Our target is a bacterial ABM domain-containing protein.

Target sequence: MVGGLKVILVKAGHEQEFERLFGELRETMREREPGCLLYALLRSQTNSRSYIVQEQYRDQASLDAHETSEHGKIYFPKIRAVLESITVEYFDVVIS

Starting nanobody, numbered sequentially along the chain like the target: EVQLVESGGGLVQAGGSLRLSCVASGIILSSSPNAWYRQPPGNERDWVATIYGESTSYADSVKGRFTVSRDNAKNTLYLQMNSLEPEDTATYYCWDFGRWIWGQGTLVTVSS

Predicted starting complex, target first:
């Protein structure tokens, strides 16, 4: 089981577009990525441009499928274009 | 500091060839899928090719003409572009799926 964390700062004025694009990606993932167990967007309560994405995948193959997905080819660059910064890390799930 | 640096772009006549390079620092490219994207003037960034391990895939518009490869010892991603057409004119970006980053891009101009 693989956990992931994205820490995101959205470009000023692009928050609504970011949330829209993320929502479209997330709906597509519900249909096409059965190995994705968690894909949640959280907005900071103190900085409206700051977000995190919490991720969990059944296994490495499920994460690989997400990263190489046809829908990712379309949505990942669109989402990245509205971000000021992003950091990404993946983890082994030790206790869940 | 994590960085991707594209190079190898330039002006080339239709039918010609170019090889693009993307040197990575602060990450190991082989840990994640890597891709080439391109942005034609005045257009959105389009997917071109992906490599992960031994697996490669290509956009229909470049199949048979472009080859993506990676030299893990040099931490470098390549795009060999053959039989170039004016519609291949774009700024080319390398992308790392694991870190969600790309570089500054390298401009390819294909003249007719």
């Amino acid at each position: 089981m693989v956990g992931g964390l994205k820490v995101i700062l959205v470009k000023a004025g692009h928050e609504q577009e970011f949330e829209r694009l993320f929502g479209e990606l997330r709906e597509t993932m519900r249909e096409r990525e059965p190995g994705c167990l968690l894909y949640a967007l959280l907005r900071s309560q103190t900085n409206s441009r700051s977000y995190i994405v919490q991720e969990q995948y059944r296994d490495q193959a499920s994460l690989d499928a997400h990263e190489t997905s046809e829908h990712g080819k379309i949505y990942f660059p669109k989402i990245r274009a509205v971000l000021e910064s992003i950091t990404v890390e993946y983890f082994d799930v030790v206790i869940s | 500091e994590v960085q991707l640096v594209e190079s190898g772009g330039g002006l080339v006549q239709a039918g010609g060839s170019l090889r693009l390079s993307c040197v990575a620092s602060g990450i190991i490219l082989s840990s994640s899928p890597n891709a080439w994207y391109r942005q034609p003037p005045g257009n959105e960034r389009d997917w071109v090719a992906t490599i992960y391990g031994e697996s490669t895939s290509y956009a229909d518009s470049v199949k048979g003409r472009f080859t993506v490869s990676r030299d893990n010892a040099k931490n470098t991603l390549y795009l060999q572009m053959n039989s170039l057409e004016p519609e291949d004119t774009a700024t080319y970006y390398c992308w790392d799926f694991g870190r969600w980053i790309w570089g500054q891009g390298t401009l390819v101009t294909v003249s007719s």

However plausible they look, all the structures and binding effects here were computed, and none was measured.

We begin in the binder's CDR1 with Ser32→His, at a serine that had no lasting contact with the target. This variant was predicted to perform better than the starting design, and it became the template, our name for the best design so far. The histidine hydrogen-bonded to the target's Glu67 and lay against both Glu67 and Tyr90. Its polar ring probably supplied reach and surface that serine lacked.

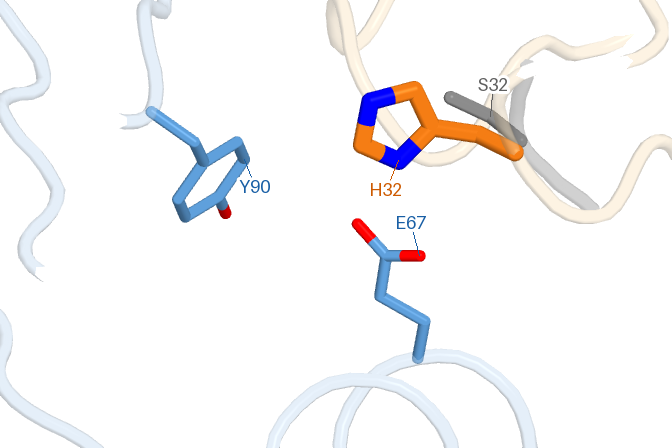
Ser32→His beside target Glu67 and Tyr90, with the old side chain in gray, the new one in orange and target residues in blue. Throughout, dashed lines are the polar contacts of just the one model drawn; the text counts only contacts that most of the models share.

Next door came Ser31→Leu, at another binder serine that stayed clear of the target. The bottom line was no real change in predicted binding, so the template stood. Leucine found no partner either, and presumably had nothing to bury its greasy side chain against.

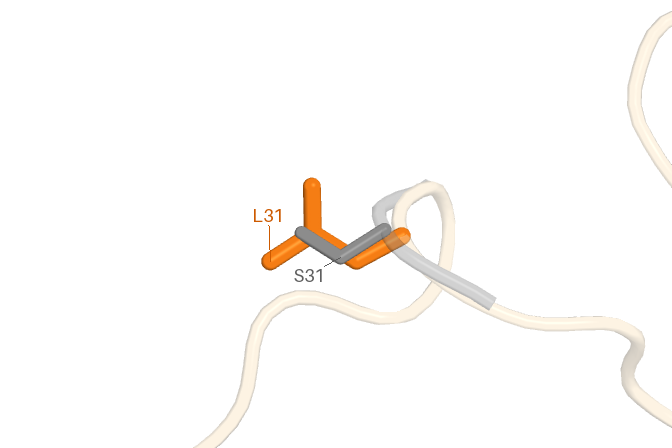
Ser31→Leu, with no target residue near enough to be drawn.

Now to CDR3 and Trp100→Lys. The binder's tryptophan nestled among the target's Lys6, Phe76, Ile79, Arg80, Ile86 and Val88, and its backbone hydrogen-bonded to Arg80. Swapping in lysine left a far weaker predicted binder, which could not be placed reliably on the target. A flexible, positive chain was probably a poor substitute for a broad ring in a largely hydrophobic pocket bordered by positive residues.

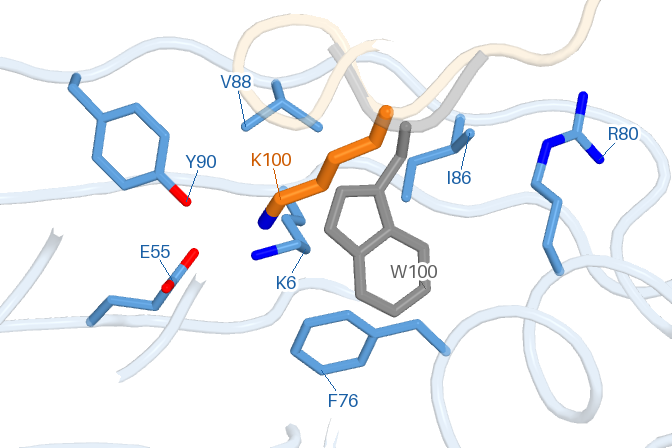
Trp100→Lys, laid onto the template's pose, with target residues including Lys6, Phe76, Arg80, Ile86 and Val88.

The next design combined Tyr52→Lys and Ser57→Asp in CDR2 with Arg99→Lys in CDR3. Tyr52 had leaned on the target's Asp64 and hydrogen-bonded to it, Ser57 had grazed target Lys73, and Arg99 had brushed target Ile86 and Val88. The variant outperformed the template in the prediction, and all three mutations were carried forward.

Lys52 formed a salt bridge with Asp64, Asp57 formed one with Lys73, and Lys99 hydrogen-bonded to the backbone of Val88. Pairing opposite charges plausibly outweighed two drawbacks: Asp57 sat near the target's negative Glu70, and binder Tyr37 lost its hydrogen bond to the Lys73 backbone. We cannot credit any one mutation.

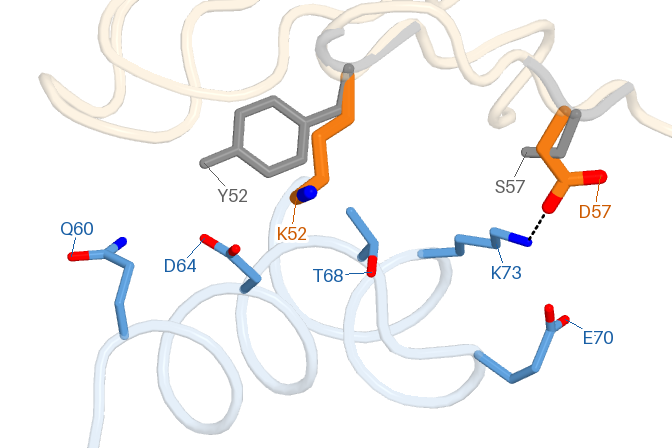
Tyr52→Lys and Ser57→Asp, with target residues including Asp64, Glu70 and Lys73.

Back in CDR1, Pro33→Phe replaced a proline that rested on the target's Glu67 and Thr68. The predicted result was poorer binding. Phenylalanine kept those contacts and reached target Asp64, but the binder's His32 lost its Glu67 hydrogen bond and its Tyr90 contact, and Lys52 no longer lay snugly against Asp64. The bulky ring seems to have crowded its neighbors on this polar patch.

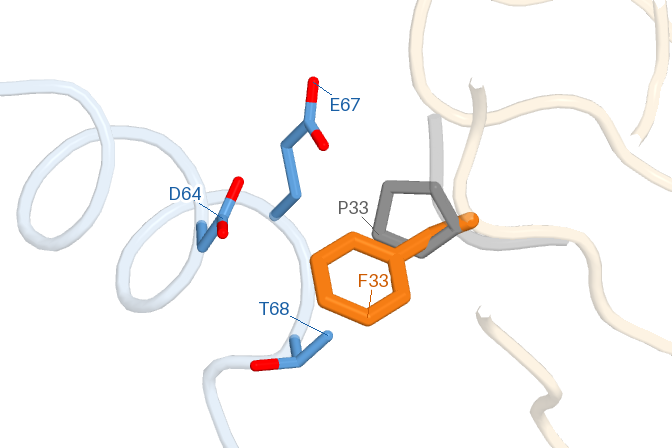
Pro33→Phe, with target Asp64, Glu67 and Thr68.

Then came Phe97→Leu in CDR3, where the ring lay against the target's Glu67 and Phe76. Swapping in leucine gave about as good a predicted binder, and the template was unchanged. Leucine touched the same residues. Binder Tyr37 regained its bond to the target's Lys73 backbone, while His32 lost its Glu67 bond and Tyr90 contact. Apparently position 97 did not need an aromatic ring.

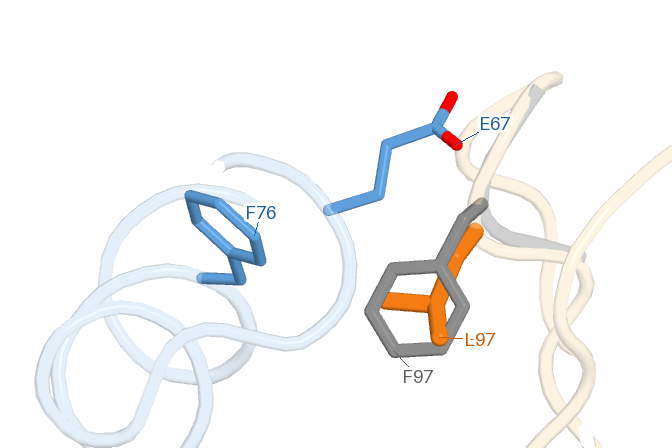
Phe97→Leu, with target Glu67 and Phe76.

One step along, Gly98→Ala added a methyl group where the binder only skimmed the target's Glu67, Val88 and Tyr90. This variant was computed to do worse than the template. Alanine made the same faint contacts, so they do not explain the drop. Perhaps the loop needed a backbone shape that glycine adopts more easily.

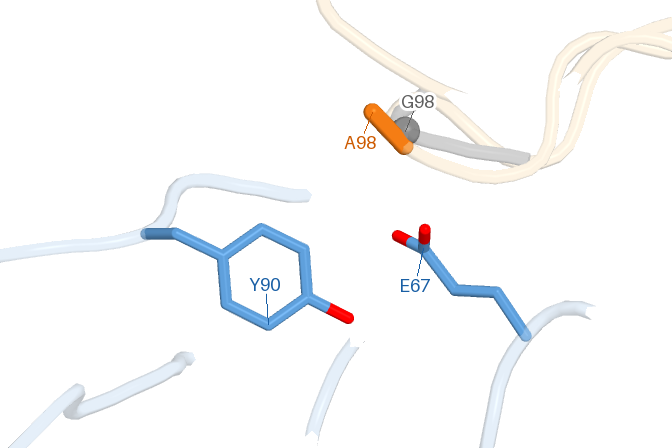
Gly98→Ala, with target Glu67 and Tyr90.

Trp100→Val put a small, branched hydrophobic residue in place of the ring that spanned the target's pocket from Phe76 to Val88. The verdict was much poorer predicted binding. Valine kept the backbone hydrogen bond to target Arg80, but its side chain reached only Ile86, and the return of binder Tyr37's bond to target Lys73 did not compensate. Most likely, too much of the pocket was left empty.

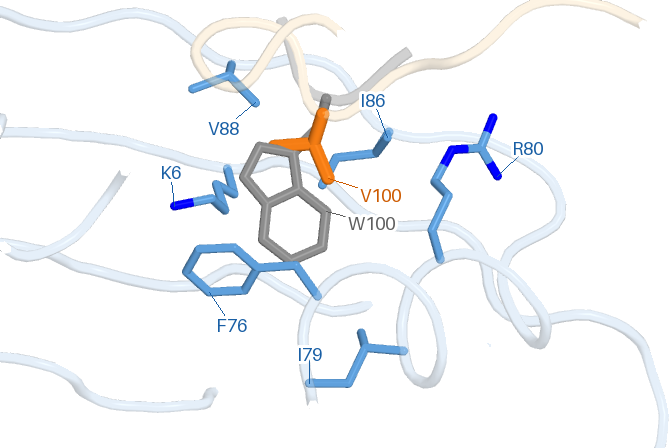
Trp100→Val, with target Lys6, Phe76, Ile79, Arg80, Ile86 and Val88.

Pro33→Ser, Phe97→Tyr and Ile101→Phe arrived together. On the target, the proline had touched Glu67 and Thr68, the phenylalanine Glu67 and Phe76, and the isoleucine just the fringe of Arg80. These swaps made for a far weaker predicted binder. Ser33 traded proline's packing for a hydrogen bond to Glu67, while Tyr97 and Phe101 repeated the old contacts. Binder His32 lost its Glu67 bond and its contact with target Tyr90. CDR1 may have loosened without its proline, though the blame cannot be divided.

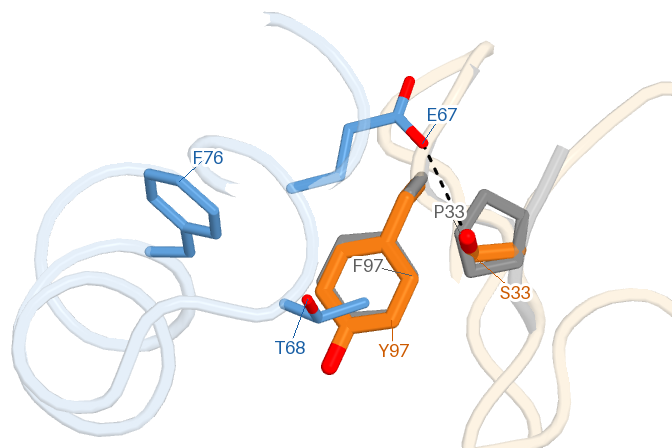
Phe97→Tyr and Pro33→Ser, with target Glu67, Thr68 and Phe76.

With His32→Arg, we return to the histidine that bonded to the target's Glu67 and lay against Glu67 and Tyr90. The arginine variant fell below the template in predicted binding. It made a salt bridge with Glu67 but gave up the close packing against both residues. The compact ring's fit was evidently worth more here than a full positive charge.

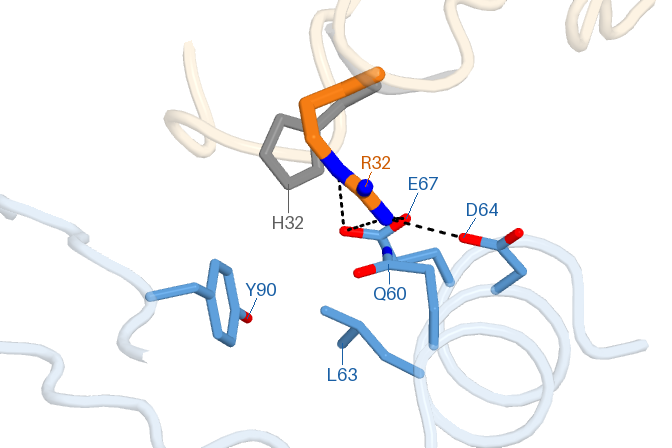
His32→Arg, with target residues including Asp64, Glu67 and Tyr90.

Gly98→Asn brought a polar side chain to the glycine that lightly touched target Glu67, Val88 and Tyr90. The upshot was poorer predicted binding. Asparagine hydrogen-bonded to Glu67 and settled against Tyr90, and the binder's His32 lost exactly those interactions. The new contacts thus seem to have merely replaced existing ones, while the loop gave up glycine's freedom.

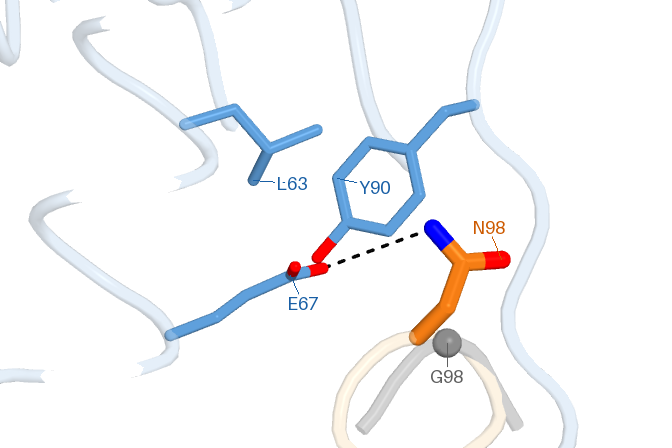
Gly98→Asn, with target Leu63, Glu67 and Tyr90.

Next were Lys52→His, Trp95→Tyr and Trp100→Thr. Lys52 had been paired with the target's Asp64, Trp95 had rested on target Arg80, and Trp100 had filled the hydrophobic pocket. Making these swaps left a much weaker predicted binder, with no trustworthy position on the target. Given the other substitutions at 100, losing that tryptophan could have been enough, so we learn little about the other two mutations.

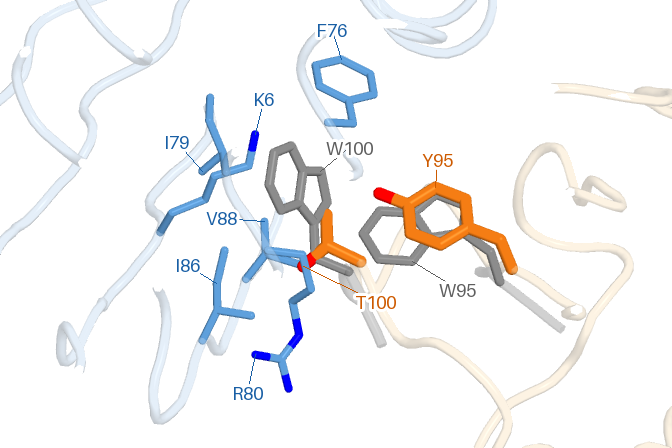
Trp100→Thr and Trp95→Tyr, with target residues including Phe76, Ile79, Arg80 and Ile86.

Another design joined Lys52→Ser, Phe97→Trp and Ile101→Leu, replacing the binder residues that bridged to target Asp64, lay against Glu67 and Phe76, and grazed Arg80, respectively. It was predicted to perform far worse than the template. Ser52 only brushed target Thr68, and Leu101 made no persistent contact. Trp97 kept the old contacts and added a hydrogen bond to the Glu67 backbone. A salt bridge from the binder's framework Glu44 to target Lys78 also disappeared. Losing both charge pairs may have contributed, as may the extra bulk at 97.

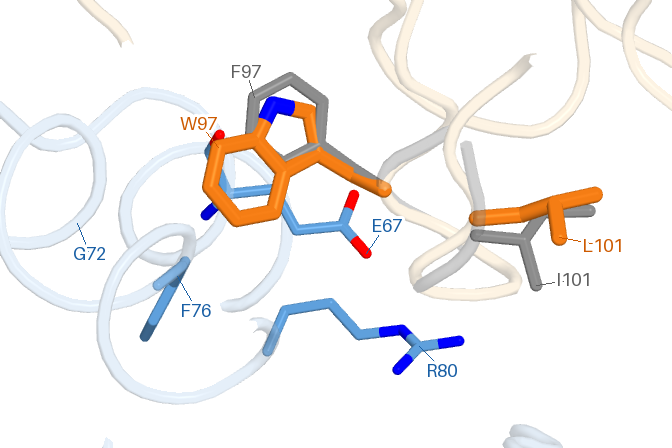
Phe97→Trp and Ile101→Leu, with target Glu67, Gly72, Phe76 and Arg80.

Gly98→Leu placed a sizable hydrophobic group at the glycine skirting the target's Glu67, Val88 and Tyr90. The bottom line was far poorer predicted binding. Leucine made only glancing contact with Val88 and Tyr90, which hardly accounts for so large a fall. Taken with alanine and asparagine, it suggested that this part of the loop tolerated side chains badly.

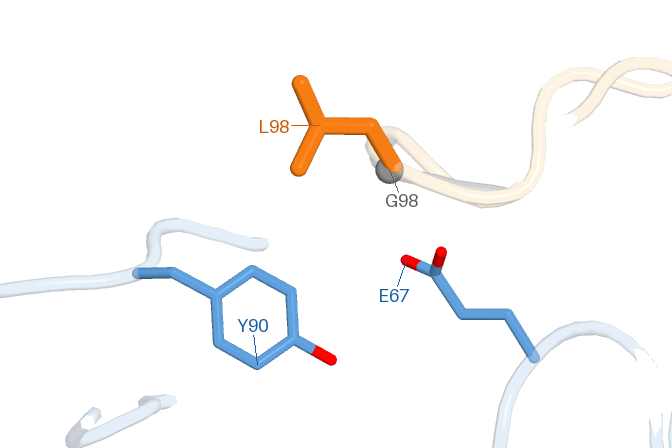
Gly98→Leu, with target Glu67 and Tyr90.

Then Lys52→Tyr, Phe97→Tyr and Gly98→Ser were combined. The lysine had paired with target Asp64, the phenylalanine had touched Glu67 and Phe76, and the glycine had skimmed Glu67, Val88 and Tyr90. Swapping in this trio yielded a weaker predicted binder. Tyr52 offered Asp64 a hydrogen bond in place of the salt bridge, and Tyr97 and Ser98 kept their predecessors' contacts. Binder His32 again lost its Glu67 bond and Tyr90 contact. Giving up the charge pair or the glycine could each explain the decline.

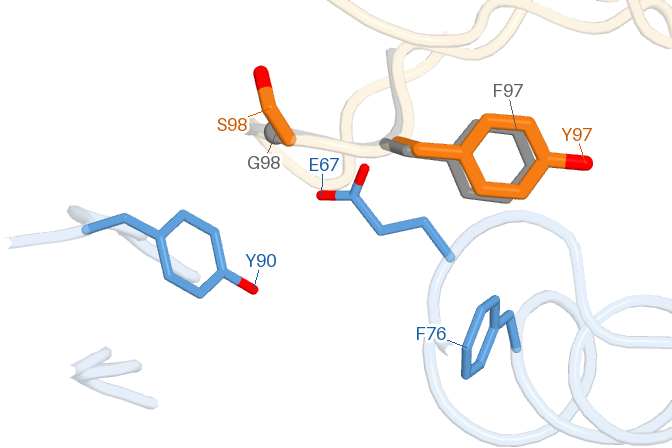
Phe97→Tyr and Gly98→Ser, with target Glu67, Phe76 and Tyr90.

Trp100→Pro changed the residue that occupied the target's pocket and bonded through its backbone to Arg80. Against the target, this variant was expected to fare far worse than the template, and no dependable binding arrangement emerged. Proline is small, restricts the backbone and has no amide hydrogen to donate, so it probably both emptied the pocket and distorted the loop.

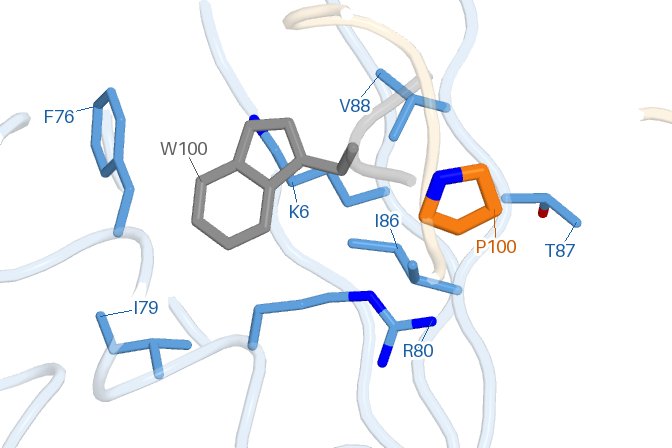
Trp100→Pro, laid onto the template's pose, with target residues including Phe76, Ile79, Arg80, Ile86 and Val88.

His32→Tyr, Pro33→Tyr and Phe97→Tyr changed three binder residues that all touched the target's Glu67, and that also reached its Tyr90, Thr68 and Phe76, respectively. The net result was much poorer predicted binding. Tyr32 lost its hold on the target, Tyr33 shifted to target Asp64 and Thr68, and Tyr97 kept the old contacts. Binder Lys52 lost its packing against Asp64, as it had with phenylalanine at 33. So many large rings probably overcrowded this stretch of helix.

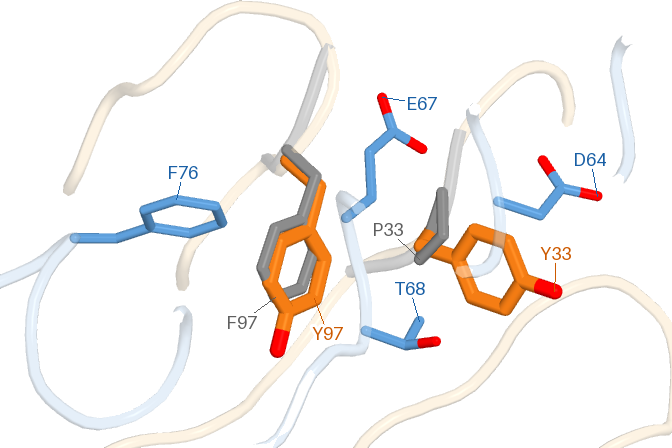
Pro33→Tyr and Phe97→Tyr, with target Asp64, Glu67, Thr68 and Phe76.

Trp100→Ile offered another aliphatic side chain in place of the ring wedged among target Lys6, Phe76, Ile79, Arg80, Ile86 and Val88. Swapping in isoleucine left a far weaker predicted binder. It retained the backbone bond to Arg80 but packed against only Arg80 and Ile86. Binder Trp95 picked up target Phe76, and Tyr37 regained its bond to target Lys73, to little avail. As with valine, hydrophobicity apparently could not replace tryptophan's breadth.

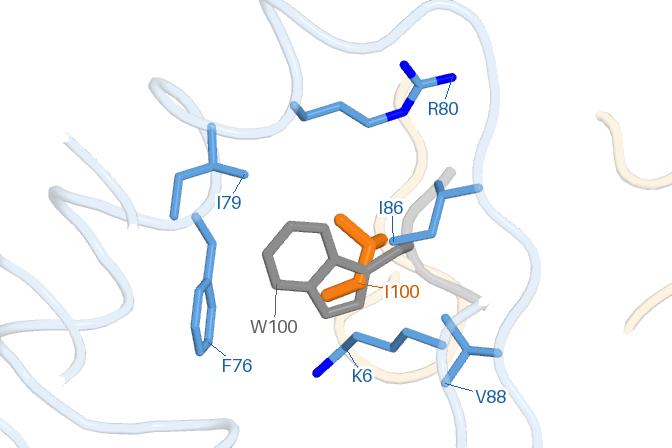
Trp100→Ile, with target Lys6, Phe76, Ile79, Arg80, Ile86 and Val88.

Phe97→Ala trimmed the ring lying against the target's Glu67 and Phe76 down to a methyl group. This variant performed better than the template in the prediction, and it took over. Alanine kept the contact with Glu67 and lost the one with Phe76, so its own contacts do not explain the gain. Removing bulk may have let the surrounding residues settle: in this complex, binder Trp95 touched Phe76, and His32 kept all its interactions.

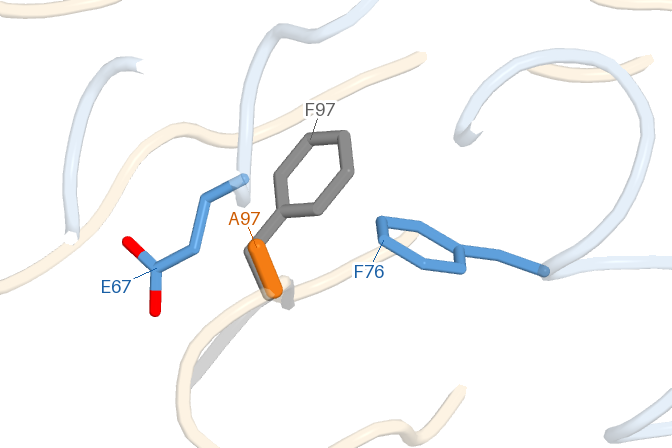
Phe97→Ala, with target Glu67 and Phe76.

That design was the best overall. It carried Ser32→His, Tyr52→Lys, Ser57→Asp, Phe97→Ala and Arg99→Lys, had a confidently modelled interface, and was predicted to bind far better than the starting nanobody.

Final sequence: EVQLVESGGGLVQAGGSLRLSCVASGIILSSHPNAWYRQPPGNERDWVATIKGESTDYADSVKGRFTVSRDNAKNTLYLQMNSLEPEDTATYYCWDAGKWIWGQGTLVTVSS

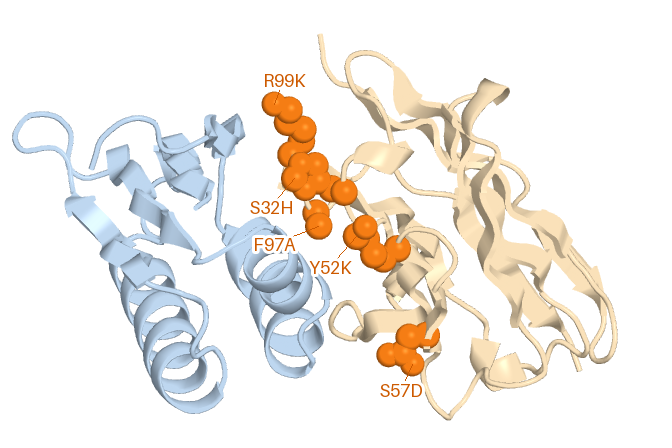
The whole final complex, with the target in pale blue, the binder in pale orange and the side chains that differ from the start as orange spheres.

So what does this target want from a binder? Above all, the predictions favored a broad aromatic side chain, Trp100, in the pocket formed by the target's Lys6, Phe76, Ile79, Arg80, Ile86 and Val88. The binder's Trp95 and Trp102 supported it against target Arg80, while framework Tyr37 and Trp47 met target Pro77 and Lys73.

Around the target's Glu67, they favored compact residues: a hydrogen-bonding histidine at binder position 32 that also reached target Tyr90, proline at 33, alanine at 97 and glycine at 98. The best design also matched charges, pairing binder Lys52, Asp57 and Glu44 with target Asp64, Lys73 and Lys78, and it bonded Lys99 to the target's Val88 backbone, although none of these was tested alone.

The predictions argued against replacing Trp100, adding a side chain at 98, putting a large ring at 33, or trading the fit of His32 for arginine's charge. A new contact was no guarantee of better predicted binding, especially when it came at a neighbor's expense.